# Mutations in a Minibinder Against an Asp23/Gls24 Family Protein

The target is an Asp23/Gls24 family envelope stress response protein from Actinomycetota, possibly one domain of it.

Target sequence: MLDAGSYKLKSGVLELIAGIALSCVDGVSGTGIRGDHPEDAKRRKHITKGIKAELNEGTVLVNLDVNMDYGRDFREVGRNVQREAKDAIEVMTDWPVEAVNVNVVGVNAL

Starting binder sequence: MSRKALKFLLITLSMIIELGGGEDTDEIRELRRKAKDTDDDEVLKEAAREMYKKVQELPNSPQFKDYAEVIPEFAKKALALIEAEQ

The two are predicted to dock like this:
């Protein structure tokens, strides 16, 4: 009756939250939100590209494929991505995040 | 930490409103810009109060229905953060 639709909505919201969090991390140059430009808002499917979130029995697992700026310390940027995505999801949903897996899939010139 | 969380909540609310079929008005764009740019806690708190008012004015449309469960919770968290800062 009410159920599968609500569950699906929550998963899509988790991916949106993670995408917005990525746009706030210095050193990340791809996938997720491109700031507050109106055209970026109209391209919502691009906001969650490379982001997969699963909710399993009240805990969240996030997998992120990110592009990073050339010349950055990818380990440090990756840890910042993990922290920001976890903090954002836990603040917004009160669900604990088990893990945020960050996969660097590309490097962009500034 | 509370400032960072409040900024993120405001940015998230503004984007959900826009993606959920609401209009991206000049007022919403200014609130989003303030949330991103300000280092002044009082400006940030005022932006949060204004965004909360905008959330309460949201249309009850079918597209917005997908976000209806989460927007009130996000708005309540923003308000709770404002009260904790005072």

Every structure and binding outcome below was computed from modeled complexes, not measured.

## 1. E18K + R29T + R32K + Y67K

These mutations fell on helix 1 (E18), helix 2 (R29, R32) and helix 4 (Y67) of the binder. The starting design had no trustworthy placement on the target, so the old contacts are unknown. The mutant underperformed the parent sequence in silico, and the parent was kept. The mutant could not be placed reliably either, so the contacts offer no explanation.

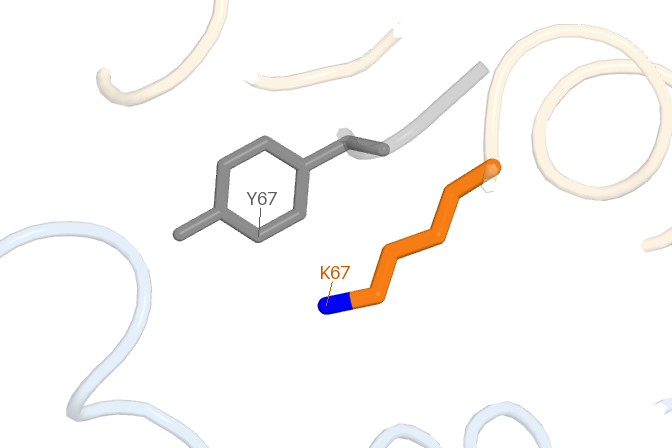
Close-up of Y67K, with the old side chain in gray and the new one in orange, the old binder being laid onto the new pose; target residues would be blue, but none is close enough to be drawn. The close-ups each come from a single predicted structure, whose polar contacts are dashed; the text follows the consensus of the predictions, so the two can differ.

## 2. D66I + Y67F + E69K

All three mutations sat on helix 4, again with no dependable view of what the old residues touched. Predicted binding was weaker, and the parent sequence stayed in place. No reliable pose emerged. Y67F removes only a hydroxyl, while D66I and E69K both discard a negative charge, but nothing here separates their effects.

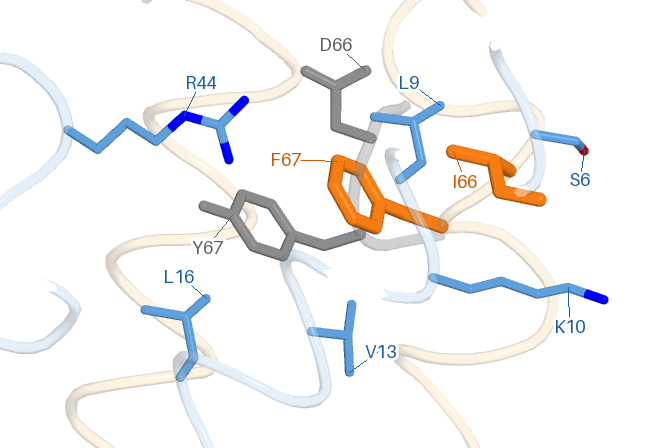
Close-up of Y67F and D66I, with target residues S6, L9, K10, V13, L16 and R44.

## 3. K4R + R33K

One mutation was on helix 1 and the other on helix 2, and the contacts of both old residues were unknown. The mutant was predicted to bind about as well as the parent sequence, which was retained. The new side chains had no trustworthy placement. Both swaps preserve a positive charge, which may be why so little changed.

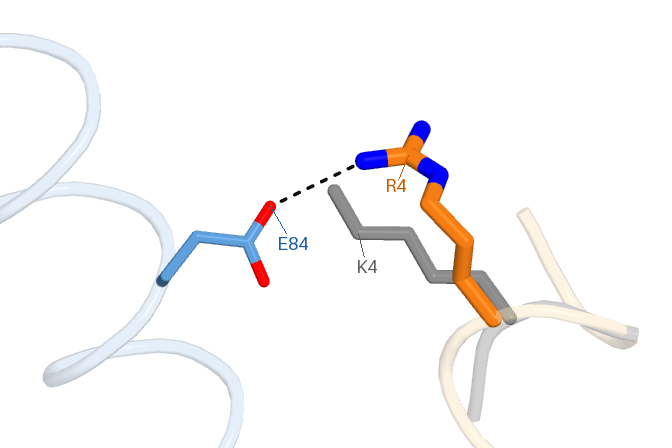
Close-up of K4R, with target residue E84.

## 4. F8L + G20A

Both mutations were on helix 1, where the parent's contacts still could not be read. This mutant outperformed the parent sequence in silico and replaced it. It also gave the first reliable pose: L8 lay against the target's D87, A88 and V91, while A20 just reached R44. A smaller nonpolar side chain at position 8 may fit this surface better, though G20A came with it.

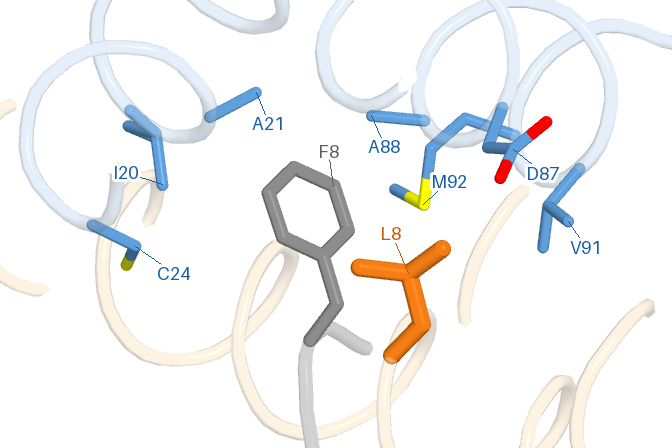
Close-up of F8L, with target residues I20, A21, C24, D87, A88, V91 and M92.

## 5. L8F + L19M + E69L + V70A

Here L8, in contact with the target's D87, A88 and V91, went back to phenylalanine. L19 lay against L16, R43, R44 and I47, and its backbone hydrogen-bonded to R44. On helix 4, E69 grazed the target's L9 and V70 contacted V13. The modelled interface deteriorated, so the parent sequence was kept. With the reliable pose gone, the loss cannot be assigned to one mutation, although the return of the bulkier F8 is a plausible contributor.

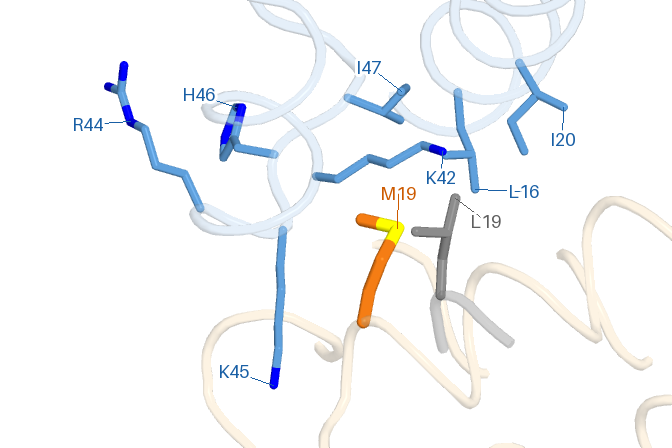
Close-up of L19M, with target residues L16, I20, K42, R44, K45, H46 and I47.

## 6. L9F + E18D + D66N + A68L

On helix 1, the binder's L9 covered the target's V91 and M92, and E18 formed a salt bridge with R43. On helix 4, D66 skimmed the target's L9, while A68 had no lasting contact. The combination was predicted to impair binding and was not carried forward. The mutant had no dependable pose, leaving the cause open.

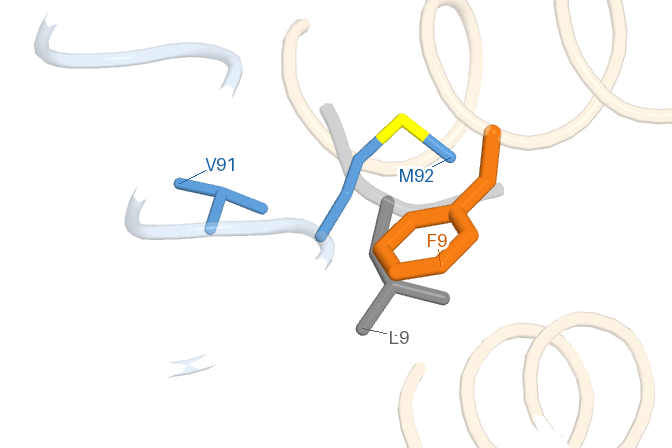
Close-up of L9F, with target residues V91 and M92.

## 7. L13F + L19Q + F74V

L13 made only marginal contact with the target's M92. L19 rested on L16, R43, R44 and I47, with a hydrogen bond from its backbone to R44, and F74 on helix 4 covered V13 and M92. Predicted binding was much weaker, and the parent sequence remained. The pose was lost. Valine offers less nonpolar surface than phenylalanine at position 74, a likely but unisolated part of the problem.

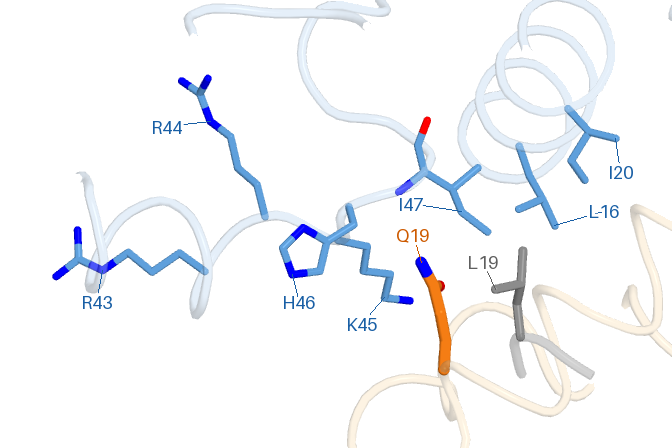
Close-up of L19Q, with target residues L16, I20, R43, R44, K45, H46 and I47.

## 8. E23R + L81M

E23, in a loop, and L81, on helix 4, had no steady contact with the target. The modelled interface improved, and the mutant became the new parent sequence. Neither new side chain touched the target consistently. Elsewhere, E18 came to rest on P38 and Y67 on R44, but the contacts do not show how the mutations would have caused this.

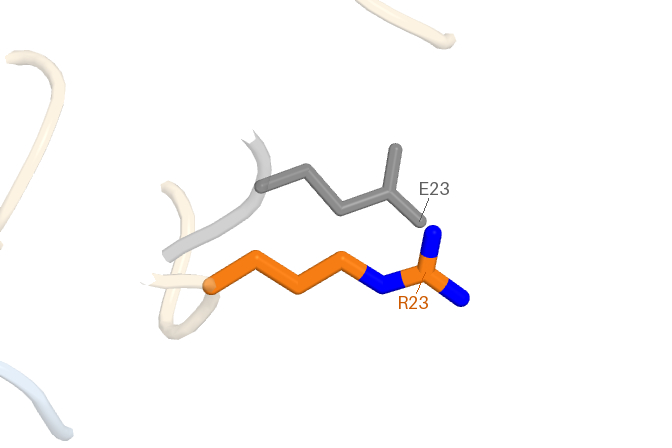
Close-up of E23R, with the old binder laid onto the new pose and no target residue close enough to be drawn.

## 9. E18F + Y67K

E18 lay against the target's P38. Y67 nestled among V13, L16 and R44 and hydrogen-bonded to R44. The mutant fell far short of the parent sequence in silico and was dropped. No trustworthy pose remained. A lysine at 67 would give up the aromatic ring and bring a positive charge near R44, which probably hurt, but E18F changed at the same time.

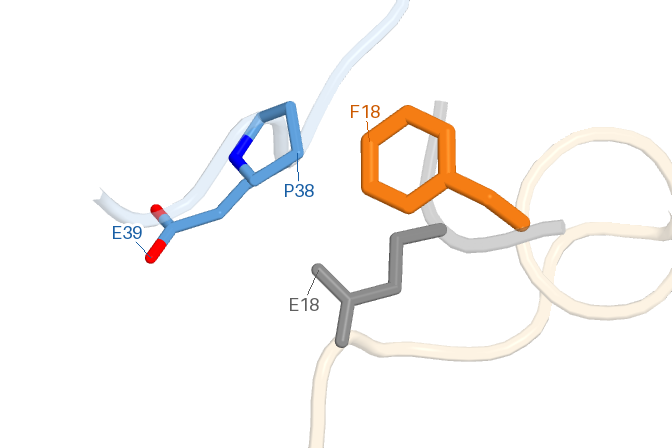
Close-up of E18F, with the mutant laid onto the parent's pose and target residues P38 and E39.

## 10. A5Y + L9D + M15N + A20W

All four mutations were on helix 1. A5 touched the target's V91, L9 covered V91 and M92, M15 sat against I20, and A20 only brushed R44. Binding was predicted to be severely impaired, so the parent sequence stood. The pose could no longer be trusted. Placing charged aspartate and polar asparagine against nonpolar target residues is a likely reason, though two large aromatics arrived with them.

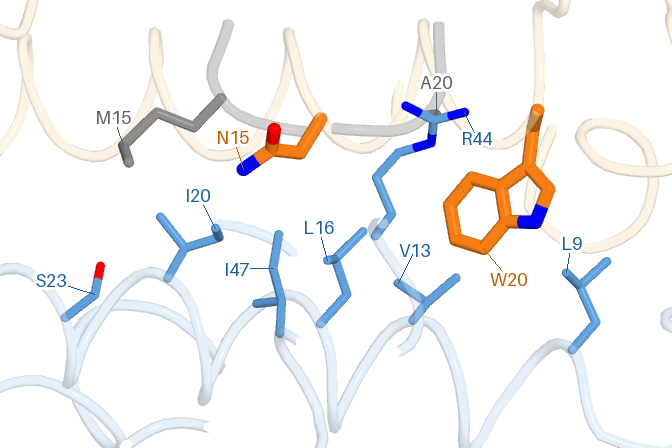
Close-up of M15N and A20W, with target residues L9, V13, L16, I20, S23, R44 and I47.

## 11. L9F + L19T + E73Q

The binder's L9 covered the target's V91 and M92. L19 was in broad contact with I20, I33, P38, R43, R44 and I47, and E73 on helix 4 rested on Y7. The mutant outperformed the parent sequence in silico and took its place. F9 kept both of its predecessor's contacts, T19 retained only L16, and Q73 lightly touched Y7 and the target's L9. The pose shifted, and T12 lost I20. Phenylalanine's larger nonpolar surface may have helped at position 9, but the contacts lost elsewhere leave the gain only partly explained.

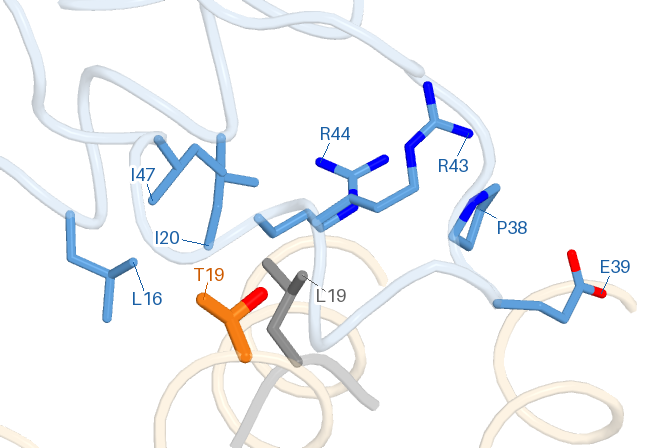
Close-up of L19T, with target residues L16, I20, P38, E39, R43, R44 and I47.

## 12. L13A + M15V + Y67I + K77R

L13 grazed the target's M92, M15 contacted I20 and C24, Y67 covered V13 and L16, and K77 formed a salt bridge with D94. Predicted binding was far weaker, and the parent sequence was kept. R77 retained the salt bridge, hydrogen-bonded to the backbone of E90, V91 and T93, and lay against M92. V15 moved to L16, R44 and I47, A13 had no stable contact, and I67 kept only V13. The pose shifted, with F9 losing V91 and L8 exchanging D87 and V91 for M92. The smaller, non-aromatic I67 may have cost useful surface; R77's added contacts evidently did not compensate.

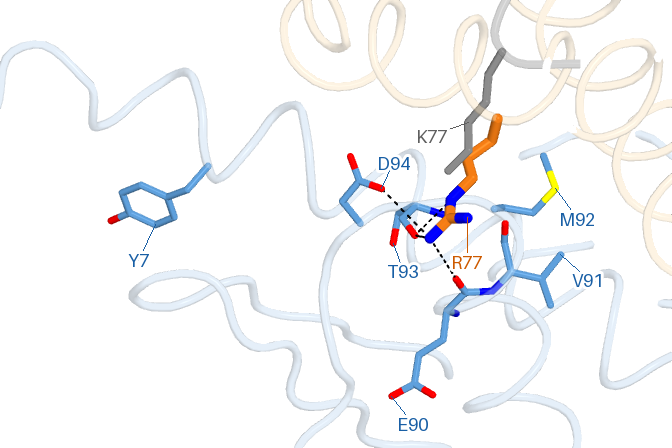
Close-up of K77R, with target residues Y7, E90, V91, M92, T93 and D94.

## 13. I16W + R29Y

I16 on helix 1 sat against the target's L16 and I20, while R29 on helix 2 had no steady contact. The modelled interface deteriorated sharply, and the parent sequence was retained. The mutant lacked a reliable pose. Tryptophan is much larger than isoleucine and may not fit at position 16, although R29Y was not tested separately.

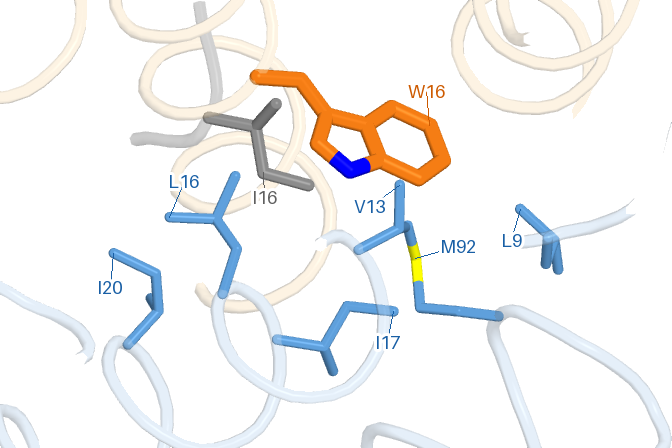
Close-up of I16W, with target residues L9, V13, L16, I17, I20 and M92.

## 14. I16M + K34L + D66Q

I16 contacted the target's L16 and I20, K34 on helix 2 touched nothing steadily, and D66 on helix 4 both rested on K10 and formed a salt bridge with it. The mutant underperformed by a wide margin in silico, leaving the parent sequence unchanged. M16 kept L16 alone, Q66 lost K10, and L34 remained without contact, while T12 gained I20. These contacts do not single out a cause.

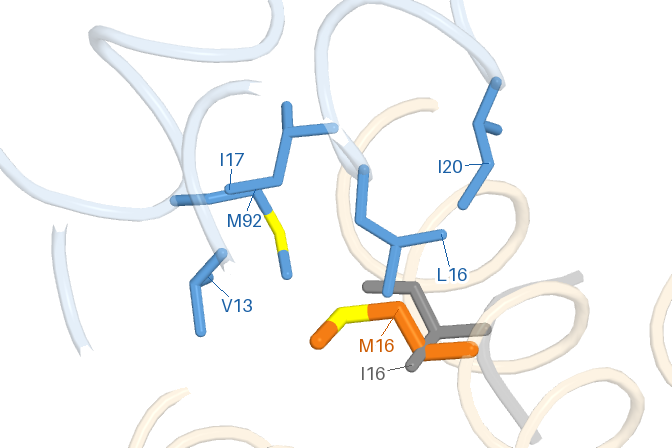
Close-up of I16M, with target residues V13, L16, I17, I20 and M92.

## 15. Q73M + F74V + K77R

These helix 4 mutations replaced Q73, which lightly touched the target's Y7 and L9; F74, set against Y7, V13 and M92; and K77, salt-bridged to D94. Binding was predicted to be greatly impaired, and the parent sequence held its place. No dependable pose was left. As K77R preserves charge, the reduced nonpolar surface of V74 is a reasonable suspect, but not a proven one.

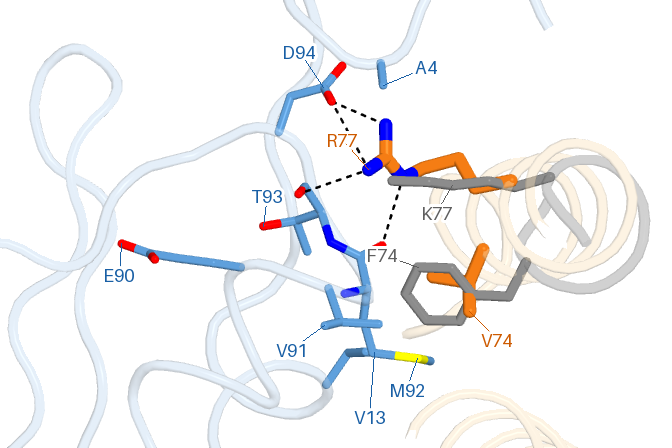
Close-up of K77R and F74V, with target residues A4, V13, E90, V91, M92, T93 and D94.

## 16. A5V + R32Y + F64D

A5 on helix 1 just met the target's V91; R32 on helix 2 and F64 in a loop had no lasting contact. Predicted binding was much weaker, so the parent sequence stayed. V5 gained firmer contact with V91, while Y32 and D64 still touched nothing steadily. The pose moved: L8 traded D87 and V91 for I20, T12 and F74 gained I17, and I16 lost I20. The added bulk at position 5 may have disturbed its neighbors, though the other mutations could also be responsible.

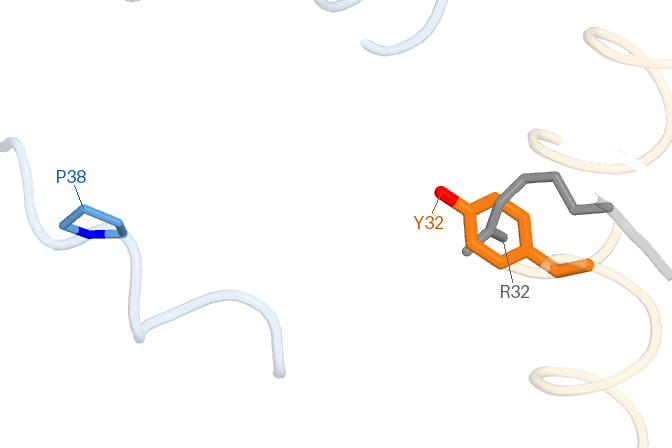
Close-up of R32Y, with target residue P38.

## 17. F9Y + M15L + F74Y

F9 covered the target's V91 and M92, M15 contacted I20 and C24, and F74 lay against Y7, V13 and M92. The mutant was far inferior to the parent sequence in silico and was set aside. Its pose was not reliable. The tyrosines would add polar hydroxyls at two largely nonpolar contact sites, a possible reason for the loss, with M15L as a further unknown.

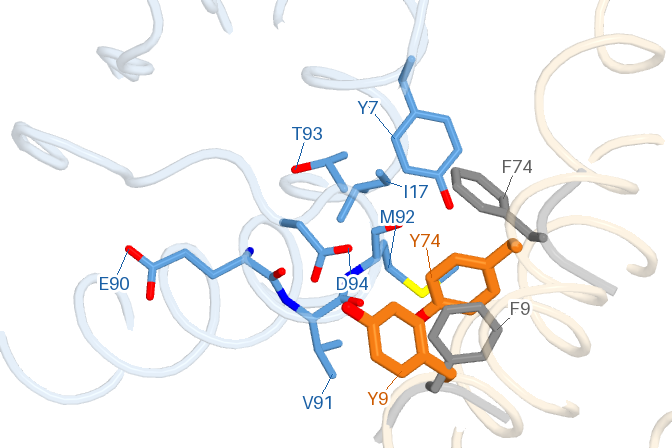
Close-up of F74Y and F9Y, with the mutant laid onto the parent's pose and target residues Y7, I17, E90, V91, M92, T93 and D94.

## 18. G21L + N60D + D66Q + V70A

G21 on helix 1 and N60 in a loop had no steady contact. On helix 4, D66 lay against the target's K10 and formed a salt bridge with it, and V70 touched L9 and V13. The modelled interface improved, and this mutant became the parent sequence. Q66 stayed on K10 without the salt bridge, A70 kept only V13, and L21 and D60 made no stable contact. I16 lost I20, but Q73 settled on Y7, and E18 and D24 both formed salt bridges with R44. Those new charge pairs may account for some of the gain, whichever mutation enabled them.

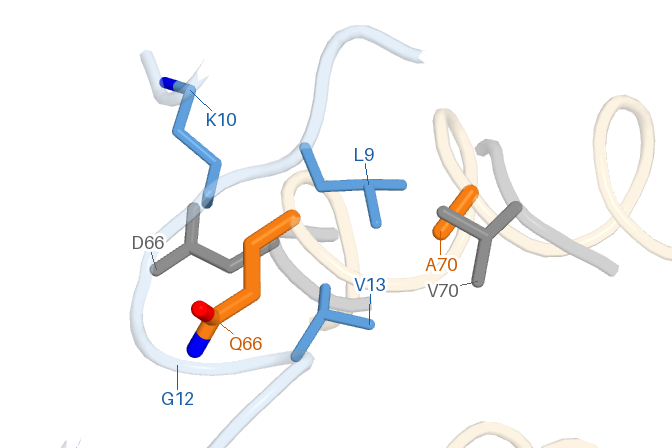
Close-up of D66Q and V70A, with target residues L9, K10, G12 and V13.

## 19. E18Q + A70W

E18 formed a salt bridge with the target's R44, and A70 lay against V13. Predicted binding was far weaker, and the parent sequence was kept. Q18 still touched R44 but had no charge to pair with it. W70 spread over L9, G12, V13 and L16, and I16 regained I20. Meanwhile D24 lost its salt bridge with R44, Q66 lost K10, and Q73 lost Y7. The lost charge pairing probably outweighed the tryptophan's wider contact.

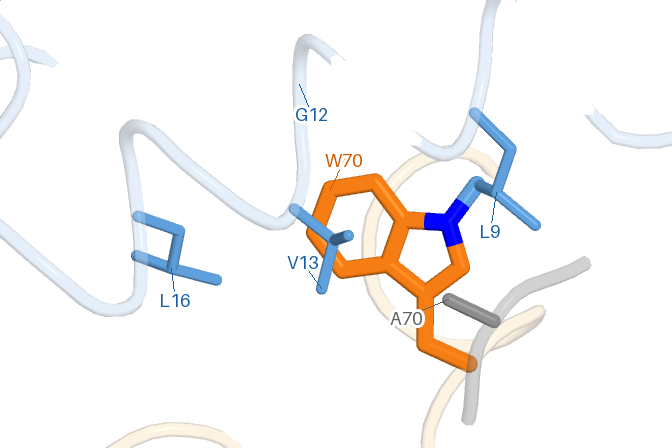
Close-up of A70W, with target residues L9, G12, V13 and L16.

## The best design

The G21L + N60D + D66Q + V70A mutant finished as the overall best, with predicted binding far stronger than that of the starting design. It also carries F8L, G20A, E23R, L81M, L9F, L19T and E73Q from earlier rounds.

Final binder sequence: MSRKALKLFLITLSMIIETALGRDTDEIRELRRKAKDTDDDEVLKEAAREMYKKVQELPDSPQFKQYAEAIPQFAKKALAMIEAEQ

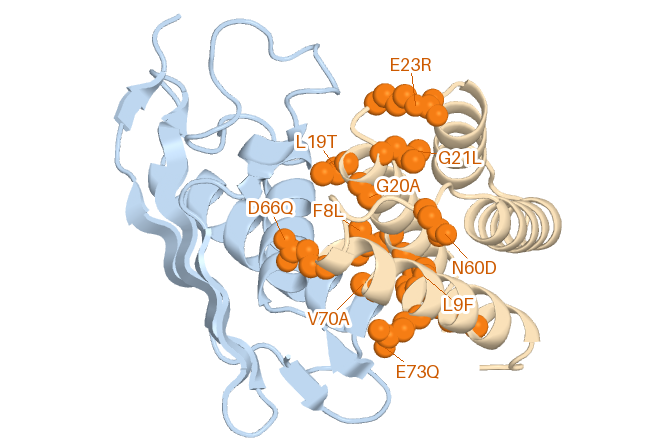
The whole final complex, with the target in pale blue, the binder in pale orange and the side chains that differ from the start as orange spheres.

## What this target wants from a binder

The predictions favor a nonpolar face built from helices 1 and 4 of the binder. On helix 1, L8 and F9 meet the target around D87, A88, V91 and M92, while T12, M15 and I16 cover L16, I17, I20 and M92. On helix 4, Y67, A70 and F74 cover Y7, L9, V13, L16 and M92.

Size and polarity both seem to matter. Leucine looks preferable to phenylalanine at 8. Position 9 favors a large nonpolar side chain, although L9F appeared in one losing mutant as well as a winning one. Alanine suits 5 and 70 better than the bulkier aromatics tried there, and isoleucine at 16 did better than tryptophan or methionine. Tyrosine at 67 and phenylalanine at 74 are best left alone: every mutant that changed either was predicted to be worse.

Around this core, the predictions favor charges that complement the target: E18 and D24 facing R44, and K77 facing D94. Every replacement of E18 came in a losing mutant, as did both K77R mutations. At 66, a salt bridge with K10 seems dispensable, since glutamine appeared in both a losing and a winning mutant.

What to avoid, then, is charge or added polarity against the nonpolar patch, positive charge near R44, and oversized side chains where the fit is close. These lessons remain tentative because the mutations were always tested in groups, and some gains came with changes that never touched the target.